The target is a DUF4377 domain-containing protein from Neisseria animaloris.

Target sequence: MNIFHKLTCLLTVAAGACTVSPASSDIYWVSGTKAECSAGAGKMMCLRVSKHPDLQQADWQYFYAPIKGFVFEEGILKKIEVRKTELVPETVPADASSIRYTLVRELEKRPDNPELYR

Starting nanobody, numbered sequentially along the chain: EVQLVESGGGVVQPGGSLRLSCAASGSISGINYMAWYRQAPGKQRELVALITSSGNTYSADSVKGRFTISRVNAKDTVYLQMNSLRPEDTALYYCYMYSNYNGRDDRYWGQGTLVTVSS

Structure prediction before any mutation:
């Protein structure tokens, strides 16, 4: 996990440091087709996601975690901005992801193009 | 081996209409999408329209409102109704079908049918 920090500013009369909470925000492409994927001993329907913002360099992977606020639309390739929040280990069930994914905004929708999934 | 067979291309005047047809020569399991792509001389191949297994349709902005894609599920057949044709619609049009079934991505391309829009 890459945490992007920005140390900023200032605000106290005393010699205080300003901190900006790290925002871990990435651009994902999400396929308009879910695919069956392995989930331990069973199977589930996974999103197919590329974490590379350039579609020409896309690396499509099964994505097992939910993205809060994201609406899957069959046949629509979506570019989205996603915030990642690292969960405190004590609060994470043993069989759950330690990262919560939240939709910040949809940046682009276009008709899906399965040739991109090579 | 399943093949896609296109028909309906030809020469038409600006403002005219054409209907493209494409059928699979055999059965394809789990078709997610049927689509039409086009490639004009010196250009990259681009998606024109796509229809999903649930019947939702999507079109490129350049053809939206003028072209309509449809499918007949029982026959693995897809159509493209092209209205209000423009010279810039001149291209080789390819039928495409995509299936993700049992973890496999299968892609089928037609040979292309030429559409020429000219006076």
């Amino acid at each position: 996990m890459n945490i992007f920090h920005k140390l900023t500013c200032l605000l106290t009369v005393a010699a205080g440091a300003c901190t900006v909470s790290p925002a871990s925000s990435d651009i994902y492409w999400v396929s308009g087709t879910k695919a069956e994927c392995s989930a331990g001993a069973g199977k589930m329907m996974c999103l197919r996601v590329s974490k590379h913002p350039d579609l020409q360099q896309a690396d499509w992977q099964y994505f097992y975690a939910p993205i809060k606020g994201f609406v899957f639309e069959e046949g629509i390739l979506k570019k989205i901005e996603v915030r990642k929040t690292e969960l405190v280990p004590e609060t994470v069930p043993a069989d759950a992801s330690s990262i919560r994914y939240t939709l910040v905004r949809e940046l682009e929708k276009r008709p899906d193009n399965p040739e991109l999934y090579r | 081996e399943v093949q896609l067979v296109e028909s309906g291309g030809g020469v038409v005047q600006p403002g005219g209409s054409l209907r493209l047809s494409c059928a699979a020569s055999g059965s394809i399991s789990g078709i997610n999408y049927m689509a039409w792509y086009r490639q004009a001389p010196g250009k990259q191949r681009e998606l024109v329209a796509l229809i999903t297994s649930s019947g939702n349709t999507y079109s490129a902005d350049s053809v939206k409102g003028r072209f309509t894609i449809s499918r007949v599920n029982a026959k693995d057949t897809v159509y493209l109704q092209m209205n209000s044709l423009r010279p810039e619609d001149t291209a080789l049009y390819y039928c495409y079908m995509y299936s993700n079934y049992n973890g496999r991505d299968d892609r089928y391309w037609g040979q292309g049918t030429l559409v020429t829009v000219s006076s």

All structures and binding effects described here are computed estimates, and none has been tested by experiment.

Trial 1 is T57->A/N102->R, in the binder's CDR2 and CDR3. Neither original residue keeps a steady contact with the target. Predicted effect: favorable for binding. A57 still makes no lasting contact, and R102 only grazes target E36. An attraction between these opposite charges may help, but the contacts explain little and neither edit can be credited alone. Both are carried forward.

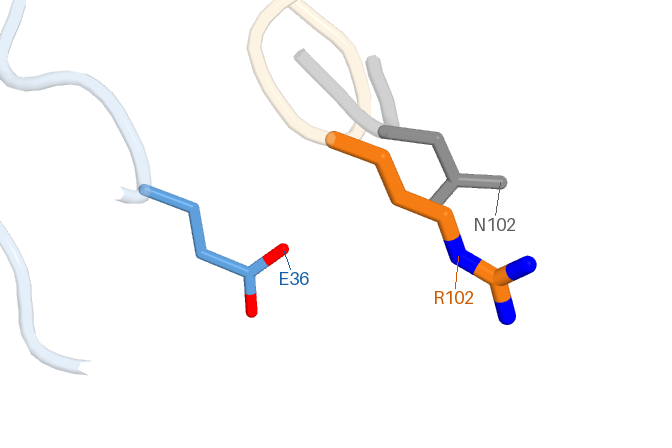
N102->R near target E36, with the old side chain gray, the new one orange and target residues blue. Dashes in these pictures mark polar contacts in a single prediction; the text goes by what most predictions agree on, which may be fewer bonds.

Trial 2 is Y96->R/D105->W, both in CDR3. Y96 lies against target P114 and E115 and hydrogen-bonds to E115, while D105 forms a salt bridge with target R48. This binder is predicted to bind much more weakly than the best design so far. R96 pairs with E115, and W105 rests on target T33, Y117 and R118. Binder Y37 also loses its hydrogen bond to target N113. The new contacts may not make up for the lost ring and the lost bridge to R48. Both edits are dropped.

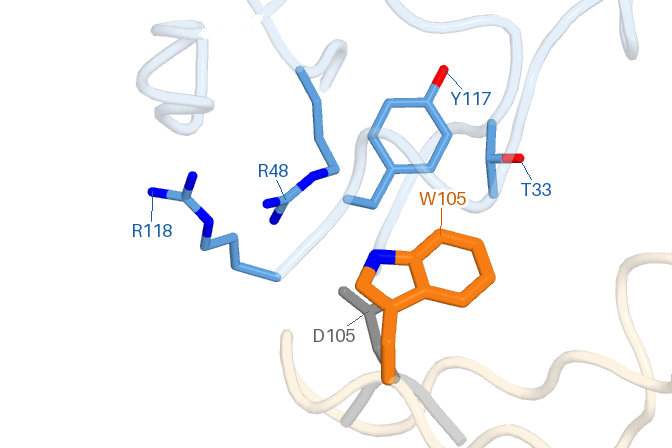
D105->W with target T33, R48, Y117 and R118.

Trial 3 is N100->Y in CDR3, where the asparagine rests on target A35. The edit renders the binder more potent at binding the target in the prediction. Y100 keeps A35 and extends to target R48 and Y62, although binder D105 gives up its salt bridge with R48. The ring probably covers a patch of alanine, arginine and aromatic surface that the small polar side chain leaves open. Y100 is kept.

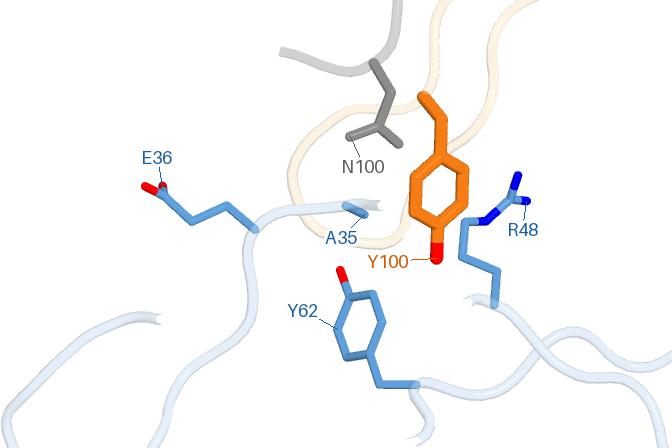
N100->Y with target A35, E36, R48 and Y62.

Trial 4 is N56->Y in CDR2, where the asparagine just brushes target E74. Computed effect: favorable for binding. Y56 settles against target E74 and G75, plausibly because glycine leaves the loop backbone exposed to a flat ring. In CDR1, binder N32 gains hydrogen bonds to target T33 and the K34 backbone, and binder Y33 gains one to target S31. Binder Y33 and Y37 lose some packing, so the benefit may reflect a wider adjustment of the fit. Y56 is carried forward.

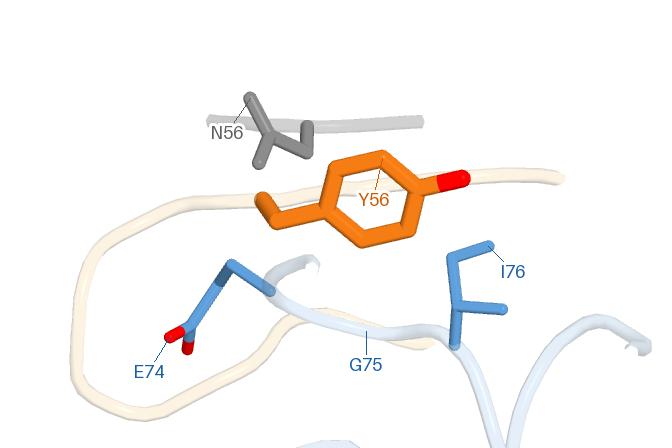
N56->Y with target E74, G75 and I76.

Trial 5 is Y33->V in CDR1. The tyrosine hydrogen-bonds to target S31 and D112 and lies against target T33, D112 and P114. This binder is expected to bind far more weakly than the best design so far. It has no reliable placement on the target. Valine is short and lacks a hydroxyl, so it probably cannot span the two target loops that tyrosine links. Y33 stays.

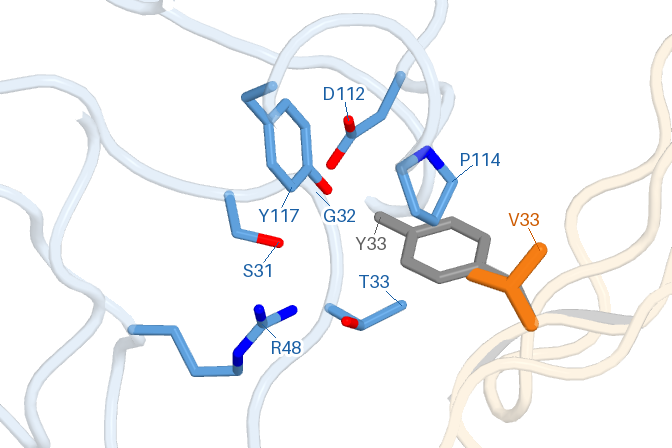
Y33->V overlaid on the earlier pose, with target residues including S31, T33, D112 and P114.

Trial 6 is Y33->N/Y56->K. It replaces the CDR1 ring between target S31 and D112 and the CDR2 ring on target E74 and G75. The pair renders the binder much less potent in the prediction, and its position becomes uncertain. Asparagine can hydrogen-bond but lacks tyrosine's reach, and lysine could complement E74 but has no flat face. Since changing position 33 alone is already costly, this says little about K56. Neither edit is kept.

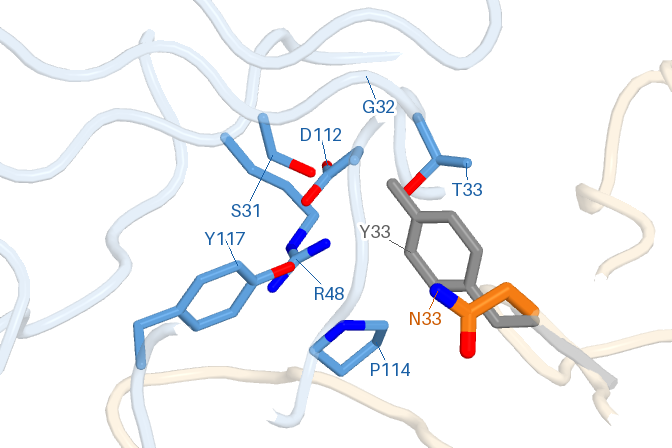
Y33->N overlaid on the earlier pose, with target residues including S31, T33, D112 and P114.

Trial 7 is Y58->R in CDR2. Y58 sits on target P111 and hydrogen-bonds to the backbone of target D112. Predicted effect: strongly unfavorable for binding. The binder docks differently, with R58 forming a salt bridge to target D26, hydrogen-bonding to the K51 backbone and touching P53. The move suggests that the tyrosine ring against proline helps to fix the original orientation. Y58 stays.

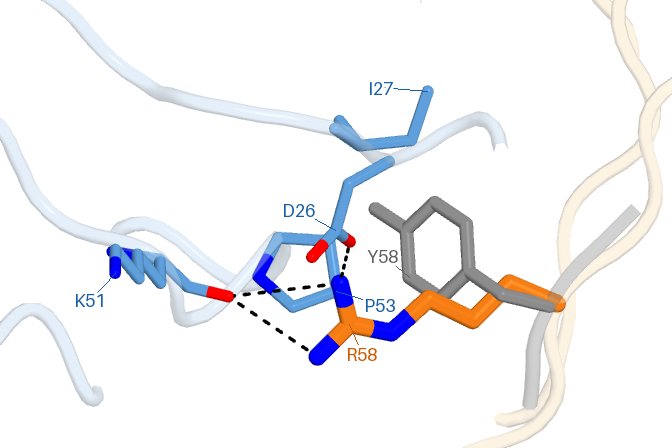
Y58->R with target D26, I27, K51 and P53, the old binder overlaid on the new pose.

Trial 8 is Y100->F/R107->Y, both in CDR3. Y100 now contacts target A35, R48, W60 and Y62 and hydrogen-bonds to the W60 backbone. R107 forms a salt bridge with target E115, hydrogen-bonds to the P114 backbone and lies along R118. The modeled binder binds far more weakly than the best design so far, with no trustworthy pose. F100 lacks the hydroxyl and Y107 the positive charge, and this trial cannot separate the two losses. Both edits are discarded.

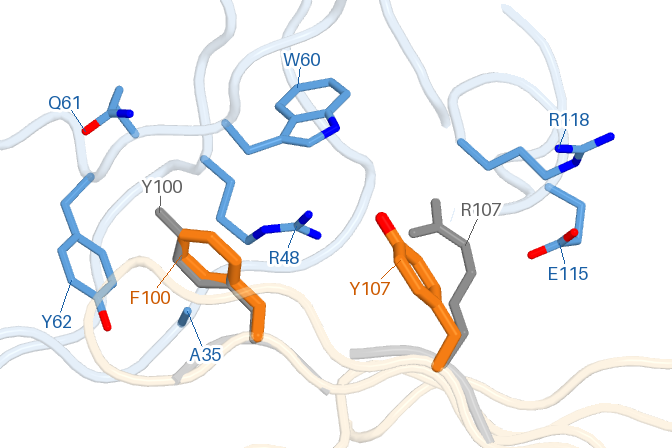
Y100->F/R107->Y overlaid on the earlier pose, with target residues including R48, W60, Y62, E115 and R118.

Trial 9 is Y100->I, replacing only the ring that spans target A35, R48, W60 and Y62. The edit leaves predicted potency about the same. I100 retains A35 and R48 but not W60 or Y62, while binder Y37 recovers its packing on target N113 and E115. Nonpolar bulk against A35 and R48 may therefore be the main requirement, with the W60 hydrogen bond dispensable. The best design so far keeps Y100.

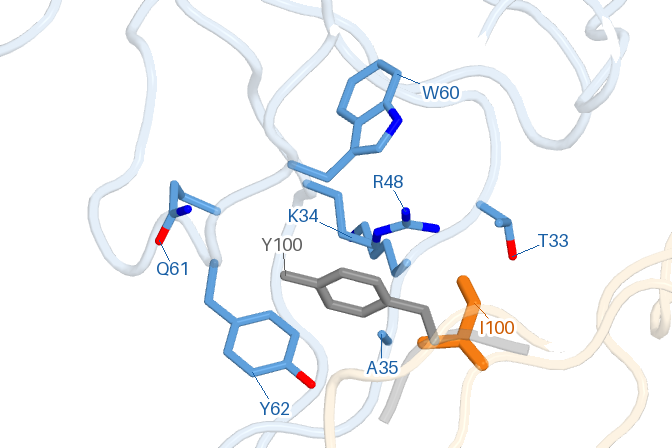
Y100->I with target residues including A35, R48, W60 and Y62.

Trial 10 is G103->R in CDR3, where glycine makes only glancing contact with target W60 and Y62. Computed effect: roughly neutral for binding. R103 hydrogen-bonds to target Q61 and rests on Y62. There is room for a long side chain, but the cost of ordering and desolvating it may cancel what these contacts provide. The edit is not carried forward.

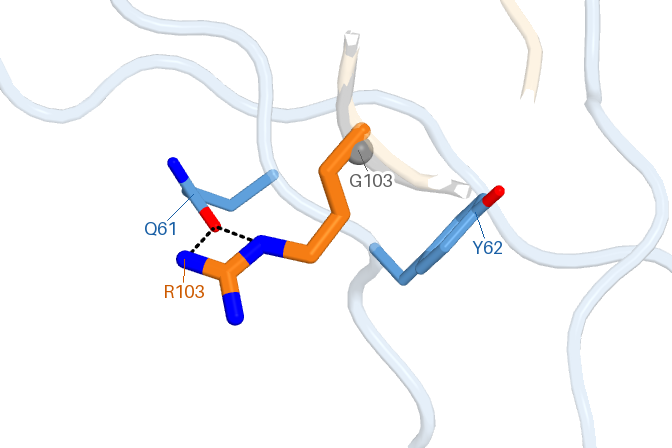
G103->R with target Q61 and Y62.

Trial 11 is T52->K/Y100->T. In CDR2, T52 touches target T33 and hydrogen-bonds to E74, while Y100 covers the patch around target A35 and R48. This binder is predicted to bind much more weakly than the best design so far. No dependable pose emerges. Lysine may be too long for threonine's place despite the nearby acid, and T100 offers less nonpolar surface than tyrosine or isoleucine. Either could be responsible, and neither is kept.

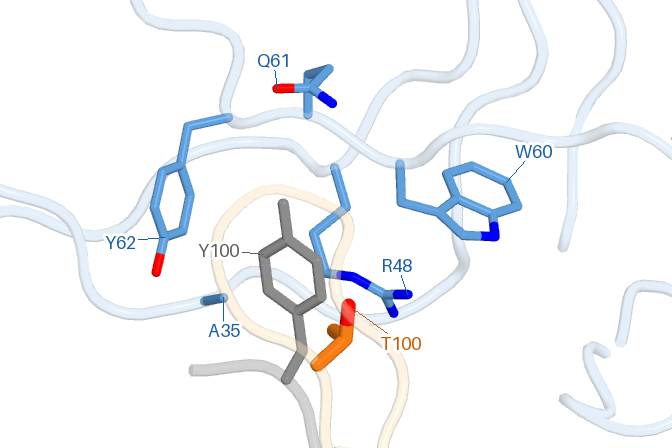
Y100->T overlaid on the earlier pose, with target A35, R48, W60, Q61 and Y62.

Trial 12 is Y100->N, which puts the starting residue back in place of the ring on target A35, R48, W60 and Y62. The edit renders the binder far less potent in the prediction, and its placement is unresolved. The direction fits a preference for larger, less polar side chains here. The contacts do not explain the severity, since earlier designs dock at this site with N100. Y100 stays.

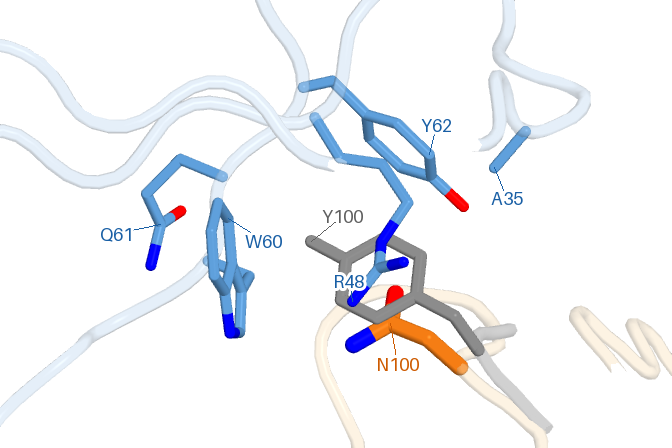
Y100->N overlaid on the earlier pose, with target A35, R48, W60, Q61 and Y62.

Trial 13 is S54->P/R107->T. S54 in CDR2 hydrogen-bonds to target E74, and R107 engages target P114, E115 and R118. Predicted effect: strongly unfavorable for binding. The variant cannot be placed with confidence. Proline removes a hydrogen-bond donor and constrains the loop, while threonine has neither arginine's length nor its charge. Both changes could contribute, and both are dropped.

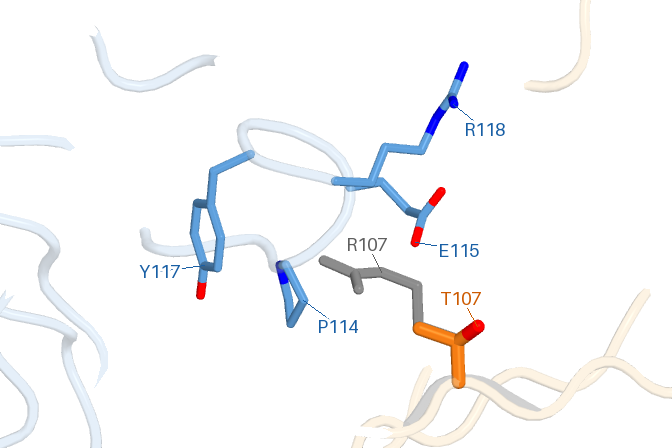
R107->T overlaid on the earlier pose, with target P114, E115, Y117 and R118.

Trial 14 is T52->S, removing a methyl group from the CDR2 residue that touches target T33 and hydrogen-bonds to E74. This binder is expected to bind about as strongly as the best design so far. S52 keeps the hydrogen bond and lies against E74, though it no longer touches T33. The hydroxyl seems to matter more than the methyl. T52 is retained.

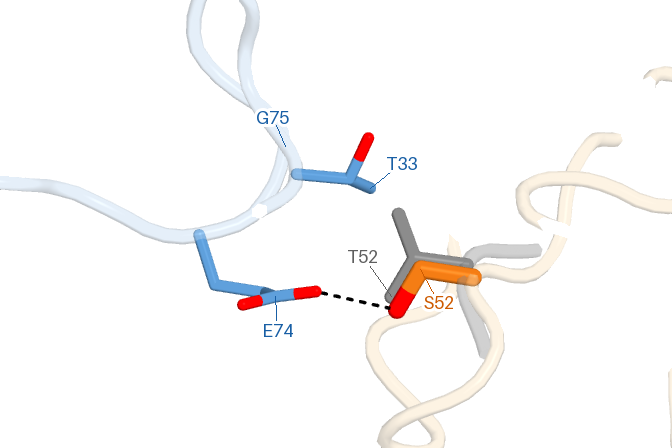
T52->S with target T33, E74 and G75.

Trial 15 is D105->N/R107->N, which removes opposite charges from CDR3. D105 by now only skims target W60, whereas R107 holds its salt bridge with target E115. The pair renders the modeled binder much less potent. In a different pose, N105 grazes target K109 and N107 has no steady partner. Losing the arginine is the likelier cause, given how little D105 touches, but this trial does not isolate it. Neither edit is kept.

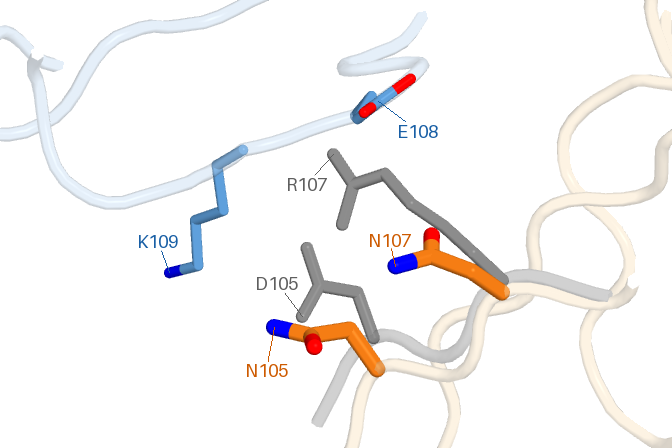
D105->N/R107->N with target E108 and K109, the old binder overlaid on the new pose.

Trial 16 is Y58->M/R107->H. Y58 contacts target P111 and the D112 backbone, and R107 contacts target P114, E115 and R118. Computed effect: strongly unfavorable for binding. No reliable arrangement of the complex is found. Methionine is nonpolar but lacks the ring and hydroxyl, and histidine is shorter than arginine and mostly uncharged at neutral pH. Either loss might loosen the hold on this stretch of the target. Both edits are discarded.

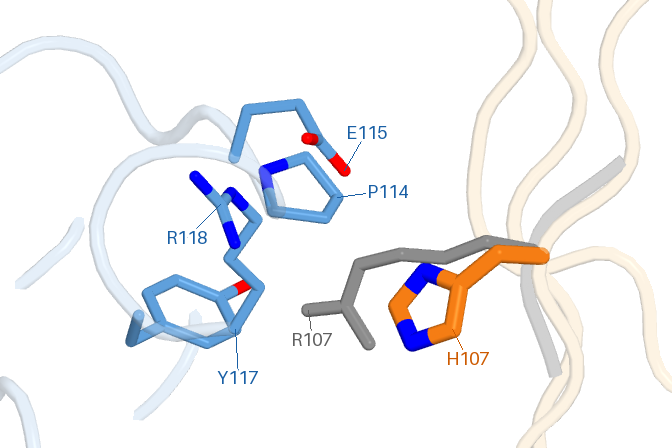
R107->H overlaid on the earlier pose, with target P114, E115, Y117 and R118.

Trial 17 is G103->V, at the CDR3 glycine that lies loosely beside target W60 and Y62. This binder is predicted to bind about as strongly as the best design so far. V103 rests on Y62, while binder Y33 and Y58 lose hydrogen bonds to target S31 and the D112 backbone, respectively. With glycine, arginine and valine faring alike, the position appears tolerant and peripheral. G103 stays.

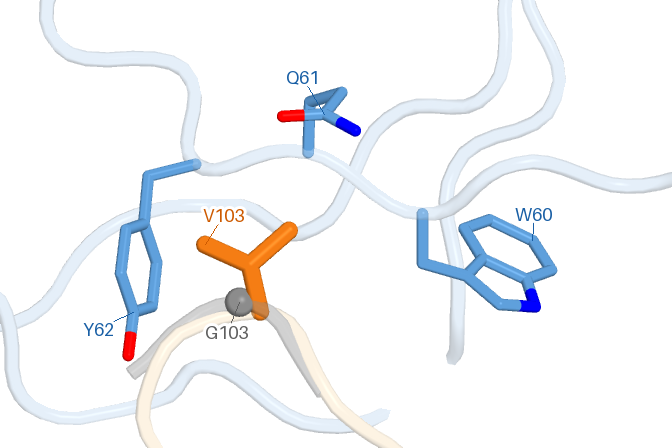
G103->V with target W60, Q61 and Y62.

Trial 18 is R107->W alone, replacing the salt bridge to target E115, the hydrogen bond to the P114 backbone and the contact with R118. The edit renders the binder far less potent in the prediction, leaving its pose in doubt. Tryptophan supplies bulk but no charge. Every replacement of R107 accompanies a large predicted loss, which suggests that this site needs a long, positively charged hydrogen-bond donor. R107 stays.

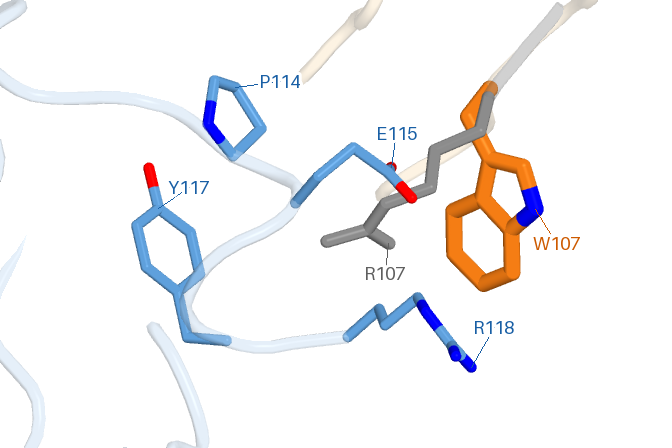
R107->W overlaid on the earlier pose, with target P114, E115, Y117 and R118.

Trial 19 is L50->A in CDR2, where leucine lies against target N113. Predicted effect: strongly unfavorable for binding. The binder takes another pose, in which A50 has no lasting target contact. Leucine probably fills space beside N113 and may also support neighboring binder side chains, which would explain so large an effect from a modest contact. L50 stays.

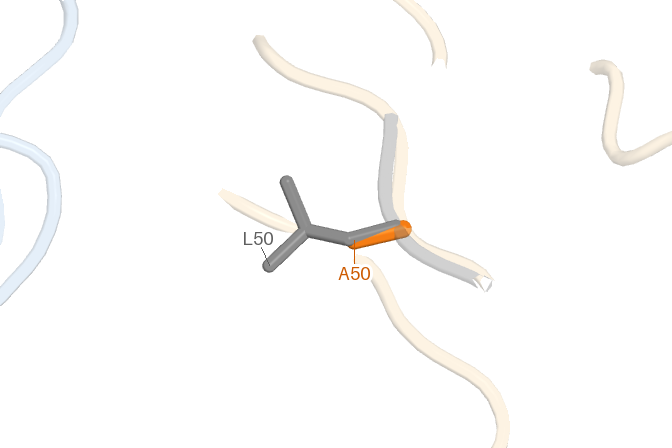
L50->A, with the old binder overlaid on the new pose and no target residue close enough to draw.

The best design overall comes from trial 4 and carries N56->Y/T57->A/N100->Y/N102->R. It is predicted to bind far more strongly than the starting nanobody, and its interface is modeled with confidence.

Final sequence: EVQLVESGGGVVQPGGSLRLSCAASGSISGINYMAWYRQAPGKQRELVALITSSGYAYSADSVKGRFTISRVNAKDTVYLQMNSLRPEDTALYYCYMYSYYRGRDDRYWGQGTLVTVSS

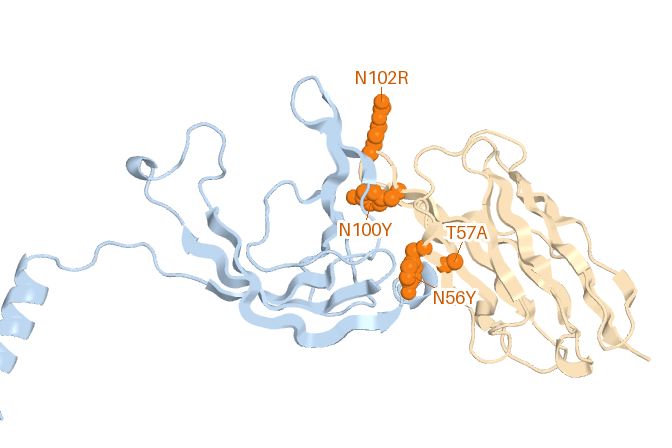
The whole final complex, with the target pale blue, the binder pale orange and side chains that differ from the start as orange spheres.

The predictions favor a binder that grips the target's C-terminal stretch from P111 to R118. That calls for tyrosine at binder position 33, linking D112 and P114 to the S31 loop, and tyrosine at 58 against P111. It also calls for leucine's bulk at 50 beside N113 and arginine at 107 to pair with E115. Binder Y37, Y96, Y98 and W109 contact the same stretch, although none is tested alone.

Around target E74 and G75, the predictions favor tyrosine at binder position 56 and a small hydroxyl-bearing residue at 52, with S54 also bonding to E74. Over target A35 and R48, position 100 does best with a substantial, largely nonpolar side chain, either tyrosine or isoleucine. A57 and R102 are favored as a pair, while position 103 accepts quite different residues without a clear gain.

The changes to avoid, by these predictions, are shrinking binder Y33 or L50, putting a small polar residue at 100, removing the charge at 107, and trading the ring at 58 for arginine. A new salt bridge or an extra contact is not enough in itself: the clearest predicted gains come from placing a tyrosine where an asparagine touches little, while leaving the established anchors intact.